# Mutating a nanobody against hypoxia-inducible factor-proline dioxygenase

The starting design is a 117-residue nanobody (VHH) that sits across strands and loops of its target, hypoxia-inducible factor-proline dioxygenase. No binder here has been made or tested; all structures and outcomes are computed.

Target sequence: MVACYPGNGTGYVRHVDNPNGDGRCVTCIYYLNKDWDAKVSGGILRIFPEGKAQFADIEPKFDRLLFFWSDRRNPHEVQPAFATRYAITVWYFDADERARAKVKYLTGEKGVRVELNKPSDSVGKDVL

Starting nanobody: QVQLQESGGGLVQAGGSLRLSCKASGITFSRGINTWYRQAPGKERELVALIDPEGLTYTVDSVKGRFTISRDNVQNTVYLEMNNLKPEDTAVYYCNAMDFRYRADYWGQGTQVTVSS

Predicted starting complex, target first:
Amino acid sequence: MVACYPGNGTGYVRHVDNPNGDGRCVTCIYYLNKDWDAKVSGGILRIFPEGKAQFADIEPKFDRLLFFWSDRRNPHEVQPAFATRYAITVWYFDADERARAKVKYLTGEKGVRVELNKPSDSVGKDVL
Amino acid sequence: QVQLQESGGGLVQAGGSLRLSCKASGITFSRGINTWYRQAPGKERELVALIDPEGLTYTVDSVKGRFTISRDNVQNTVYLEMNNLKPEDTAVYYCNAMDFRYRADYWGQGTQVTVSS
């Protein structure tokens, strides 16, 4: 997924990419923003690794390639951005989990569906 | 038990070449993302190159055209071929594997590369 995020002071609230076993295994982000200065333009990705009191701040700098596990281990947010921010996001799938997710939904397993963030096949508002 | 072992480091003159190897036991490299990192004294660890399960490669700009990552799935080994080495390439080089089956990162112990002028 290639995305252009307007720098209008919006961010993305803290979320997990794959909280419920949709098959996504690794989130890969490639940043395209030359000469980015987060002190001026914001747009920091903040990751809150599970089981750690500390967080990691990652600037969306040109030619930065980022990988993290897509599951509940890596809740993350995007802080407000005040310049246009470009990124490519790719998800790597685990084939066994993806197959199980398709069977679970296709066989009509009944339950309350809680959307904390949009599912991976939702239309694009939950884009890093 | 998963183990990653780097080899092939050493002392080399500027302009020279080295080939680093990372051999895995307990995981299959092609079922994940394999990455070479390096860390120079007093600097943060930085990504150098990666290879994904399909064989797609990525190399950072500072070493583009000089370094090539590859993988031998039969030998379960990842390589970093380093050509036209420069003193600023001096660092400890680390092999990393993100294994999709175990959902975990594995690191080698590192191998020293020293490039003399």

Numbering is sequential along each chain, without an antibody numbering scheme. The binder's I33 (CDR1), L47 (framework), L50 and P53 (CDR2), and M98 and F100 (CDR3) cover a largely hydrophobic patch formed by target C25, V26, L65, F67, W69 and Y92. Binder D52, Y58 and D105 hydrogen-bond to target Y92, D63 and W69, respectively, while binder R103 forms salt bridges with target D94 and E97.

Each trial mutates the parent sequence, meaning the best binder so far, and is compared with it.

## Trial 1: D52S, D105S

What happens when serine replaces these aspartates in CDR2 and CDR3?

Prediction: The variant is predicted to bind worse. D52 hydrogen-bonds to target Y92, and D105 to target W69. Serine is shorter and uncharged, so it may fail to reach these partners, but the model gives no reliable pose in which to check.

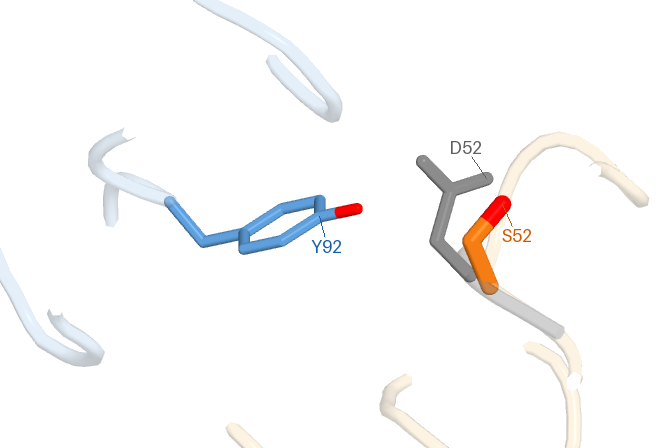
D52S beside target Y92, with the old side chain gray, the new one orange and the target blue. Throughout, dashed lines are the polar contacts of just the one model drawn; the text follows the consensus of the predictions, so the two can differ.

## Trial 2: D99S, F100L

How does CDR3 fare with smaller side chains here?

Prediction: This pair comes out behind in the prediction. D99 only grazes target W69, whereas F100 packs against target C25, V26 and Y92. Leucine stays hydrophobic but gives up the ring. The variant's placement is uncertain, and neither mutation can be singled out.

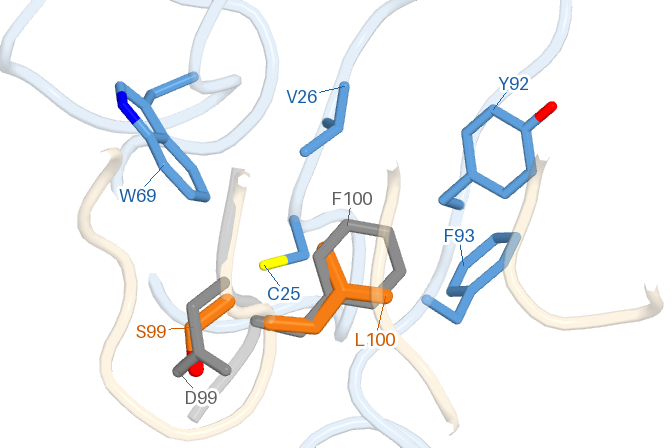
F100L and D99S near target C25, V26, W69 and Y92.

## Trial 3: Y58I, F100Y

What if CDR2 loses a tyrosine and CDR3 gains one?

Prediction: The mutations are expected to reduce affinity greatly. Y58 lies against target Y30 and L65 and hydrogen-bonds to D63, which isoleucine's side chain cannot do. Y100 brings a hydroxyl to a mostly nonpolar site. Either could matter, though no dependable pose emerges.

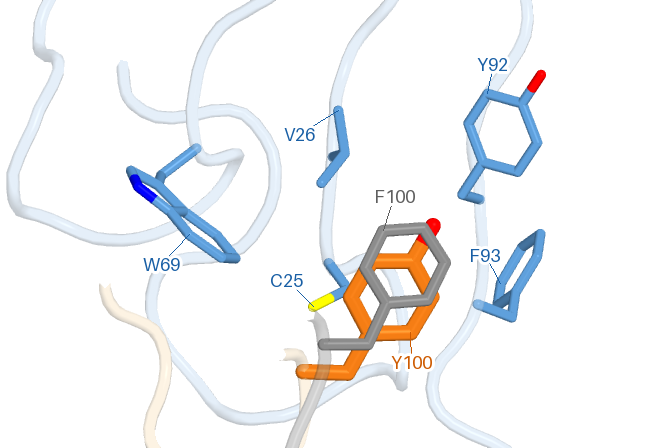
F100Y near target C25, V26 and Y92.

## Trial 4: D52L, Y58I, F100R, D105L

Can polar and nonpolar side chains trade roles across CDR2 and CDR3?

Prediction: The variant is far less likely to bind, by the model, which cannot place it with confidence. L52, I58 and L105 lack the groups that bond to target Y92, D63 and W69. R100 may also be costly, since burying a charge against target V26 would be unfavorable.

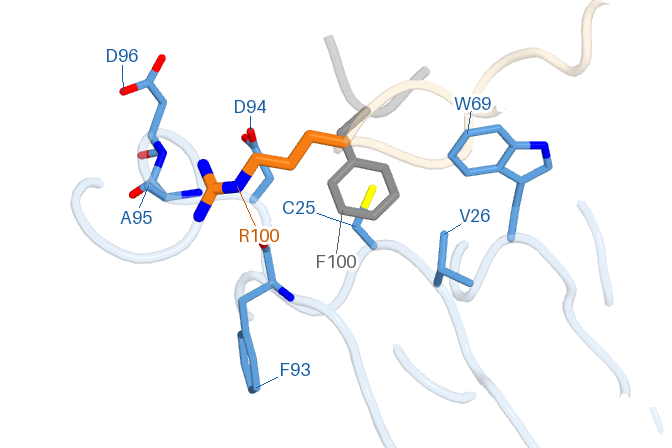
F100R near target C25, V26 and D94, with the variant laid onto the parent's pose.

## Trial 5: D52E, D99S

What follows from lengthening one acid and removing another?

Prediction: The model expects these mutations to reduce affinity. Glutamate keeps the charge of D52, but its extra carbon could misalign the bond to target Y92. D99S alters only a glancing contact with target W69. Without a trustworthy pose, the cause stays open.

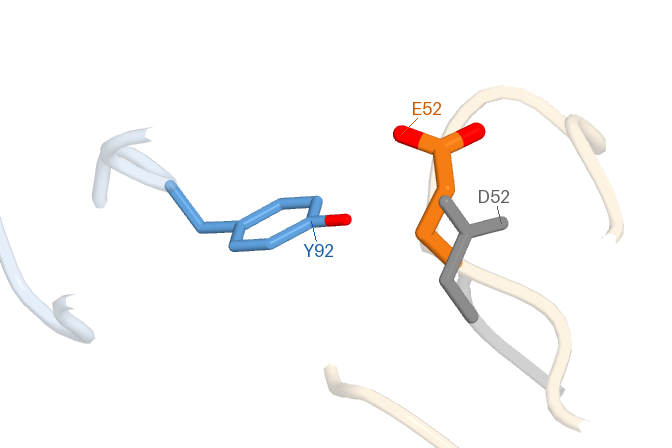
D52E beside target Y92.

## Trial 6: D52Y, P53W, Y58F, F100M

How does a ring-rich CDR2 combine with methionine in CDR3?

Prediction: The design falls far behind in the prediction, with no settled binding position. Large rings may crowd target Y92, where D52 and P53 fit closely. F58 lacks the hydroxyl for target D63, and M100 puts a flexible chain in place of the ring against target V26.

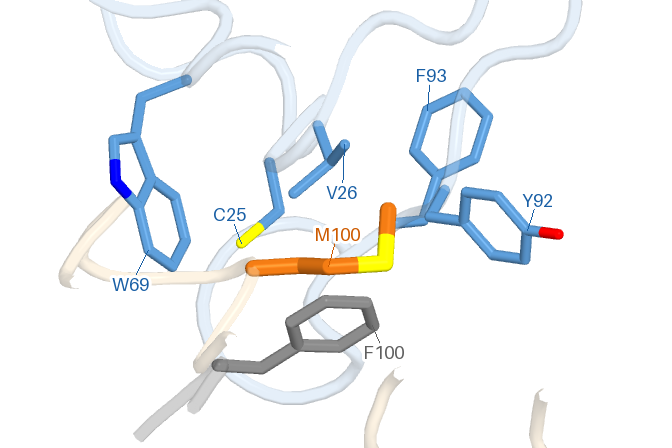
F100M near target C25, V26 and Y92, with the variant superposed on the parent's pose.

## Trial 7: P53L, Y58F, D99Q, R103A

What is the effect of these changes to CDR2 and CDR3?

Prediction: Binding is predicted to be much worse, and the pose is unresolved. Alanine cannot form the salt bridges of R103 with target D94 and E97, a plausible cost. However, the variant also loses the rigid proline by target Y92, the hydroxyl by D63 and the acid by W69.

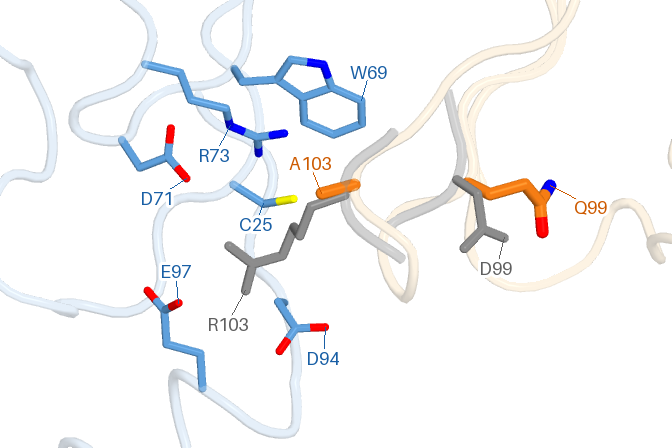
R103A and D99Q near target W69, R73, D94 and E97.

## Trial 8: F100V, D105L

Do branched hydrocarbon side chains suit these CDR3 positions?

Prediction: By the model, this variant is much less likely to bind. Valine may be too short to span target C25, V26 and Y92, and L105 cannot accept the hydrogen bond from target W69. Both are inferences from the parent, as the new pose is unreliable.

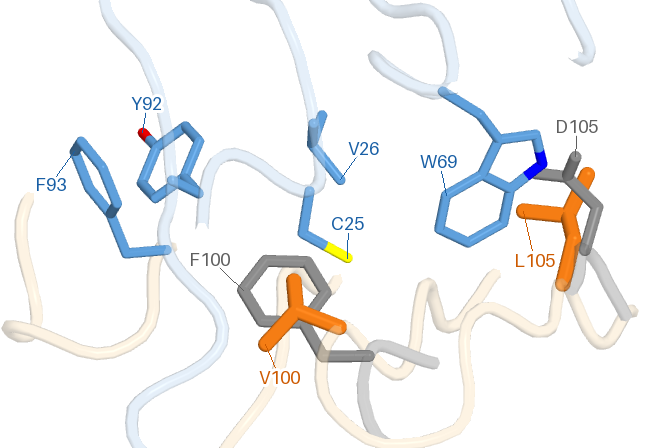
F100V and D105L near target C25, V26, W69 and Y92.

## Trial 9: I33L

What does moving a methyl branch in CDR1 do?

Prediction: I33L is expected to enhance affinity. Leucine keeps contact with target V26 and Y92 but leaves F67, which binder T35 now touches. Binder L50 loses target L65, and Y58 loses target Y30 and its bond to the D63 side chain. Leucine's shape may fit better, but the contacts alone do not explain the gain. This becomes the parent sequence.

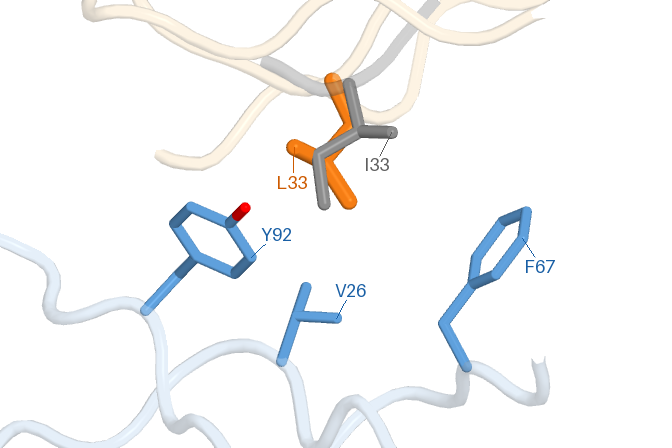
I33L among target V26, F67 and Y92.

## Trial 10: L33T, D99H, F100W, R103I

How does the binder respond to threonine in CDR1 and a remodelled CDR3?

Prediction: It is predicted to bind far worse, without a credible pose. T33 offers target V26 and Y92 less nonpolar surface, W100 adds bulk at the same patch, and H99 puts a ring near target W69. I103 cannot pair with target D94 and E97. Any of these could contribute.

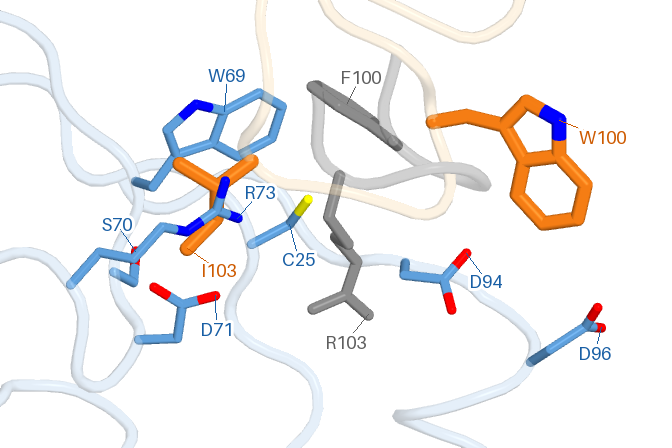
R103I and F100W near target C25, W69, R73 and D94, with the variant overlaid on the parent's pose.

## Trial 11: F100L

What does leucine at this CDR3 position do on its own?

Prediction: F100L comes out far behind in the prediction, and the model no longer settles on a pose. With the mutation isolated, the inference is that this parent relies on the ring's packing against target C25, V26 and Y92.

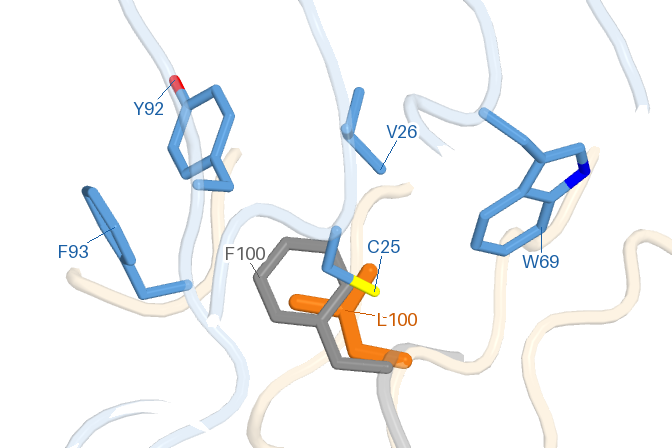
F100L near target C25, V26 and Y92.

## Trial 12: Y102R, R103K

What if CDR3 gains an arginine and its existing neighbor becomes lysine?

Prediction: The pair is more likely to bind, by the model. K103 loses target C25 but preserves the salt bridges with D94 and E97 and the backbone bond to R73. Position 102 has no lasting target contact before or after. Extra positive charge might suit this acidic region, but the contacts show no clear cause. Both mutations enter the parent sequence.

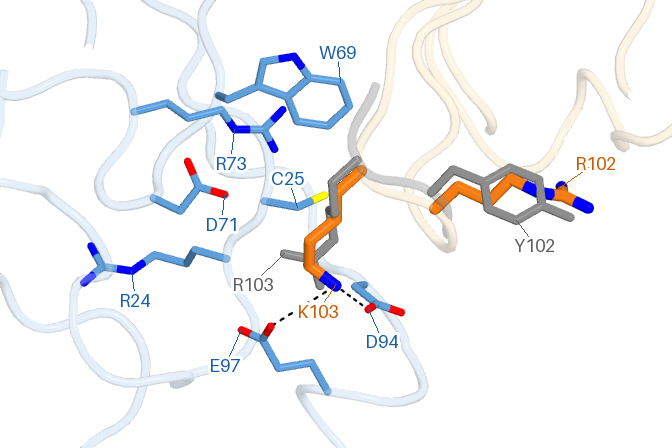
R103K and Y102R near target W69, R73, D94 and E97.

## Trial 13: D52F, D99S, K103R, D105A

What happens if arginine returns while these aspartates are replaced?

Prediction: A large reduction in affinity is expected. F52 rests on target Y92 without a hydrogen bond, although binder E54 supplies one. A105 loses the bond to target W69 and, like S99, only brushes it. R103 keeps the salt bridges but trades packing on target W69 and D94 for C25, and binder L47 leaves target F67. The lost aspartate bonds are plausible contributors.

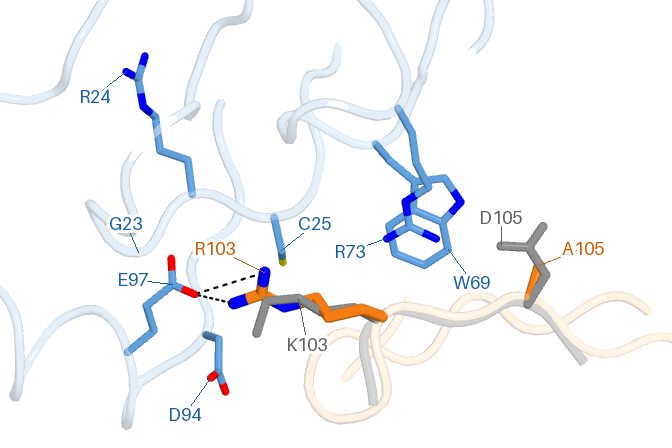
K103R and D105A near target C25, W69, D94 and E97.

## Trial 14: T28I, M98I, D99S, F100L

How does isoleucine in CDR1 combine with changes to adjacent CDR3 residues?

Prediction: This variant is predicted to bind better. I98 keeps target F67 and W69 but releases V26, while L100 covers C25, V26 and Y92, as phenylalanine does. Binder K103 gains target C25; S99 skims the surface, and I28 makes no stable contact. Since F100L alone is unfavorable in an earlier parent, its effect seems to depend on its surroundings, perhaps on repacking beside I98. The whole set joins the parent sequence.

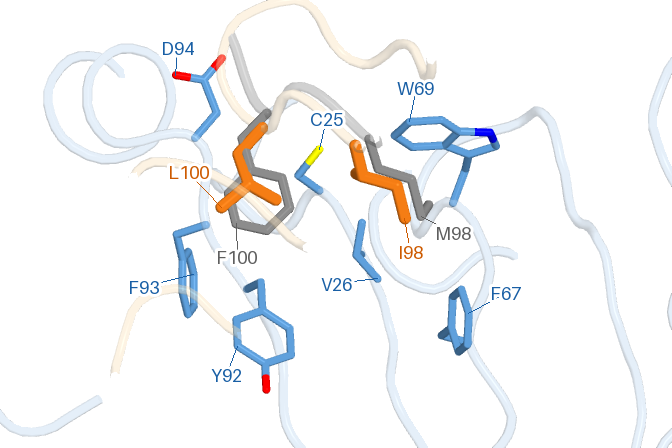
F100L and M98I against target C25, V26, F67, W69 and Y92.

## Trial 15: L33I, D52Q, P53N, Y58I

What results from restoring isoleucine in CDR1 while altering CDR2?

Prediction: The design lands far behind in the prediction. The pose shifts, and I33 trades target V26 for F67. Q52 still bonds to target Y92, but N53 loses it. I58 drops the bond to target D63's backbone and scarcely reaches L65. A new salt bridge between binder E44 and target R64 apparently cannot offset these losses, or those of binder K64 with target D63 and binder L100 with target V26.

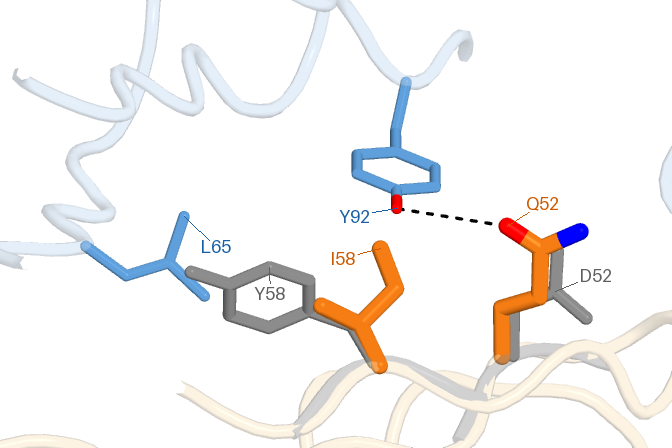
D52Q and Y58I near target L65 and Y92, with the old binder laid onto the new pose.

## What the predictions favor

The best design comes from trial 14 and carries T28I, I33L, M98I, D99S, F100L, Y102R and R103K. It is predicted to bind far better than the start, with moderate confidence in its interface.

Final nanobody: QVQLQESGGGLVQAGGSLRLSCKASGIIFSRGLNTWYRQAPGKERELVALIDPEGLTYTVDSVKGRFTISRDNVQNTVYLEMNNLKPEDTAVYYCNAISLRRKADYWGQGTQVTVSS

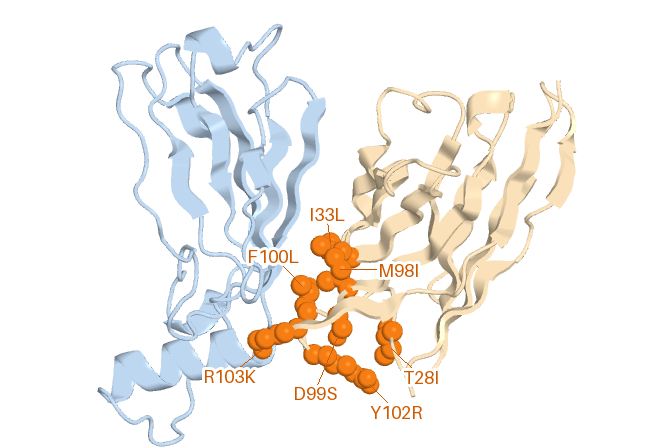
The final complex, with the target pale blue, the binder pale orange and side chains that differ from the start as orange spheres.

The predictions favor hydrophobic cover for target C25, V26, F67, W69 and Y92, supplied by binder L33, L47, L50, P53, I98 and L100. Shape matters: leucine is preferred to isoleucine at 33, yet at 100 it is favored only alongside other mutations.

Around that patch, they favor a positive side chain at binder 103 for target D94 and E97, aspartate at 52 for Y92, tyrosine at 58 for D63 and L65, and aspartate at 105 beside W69. Binder K64 adds a salt bridge to target D63.

The changes to avoid are removing the charge at 103, replacing D52, P53, Y58 or D105, and putting charged, very small or bulkier residues at 100. These are tested only in combinations, so each individual cost remains uncertain.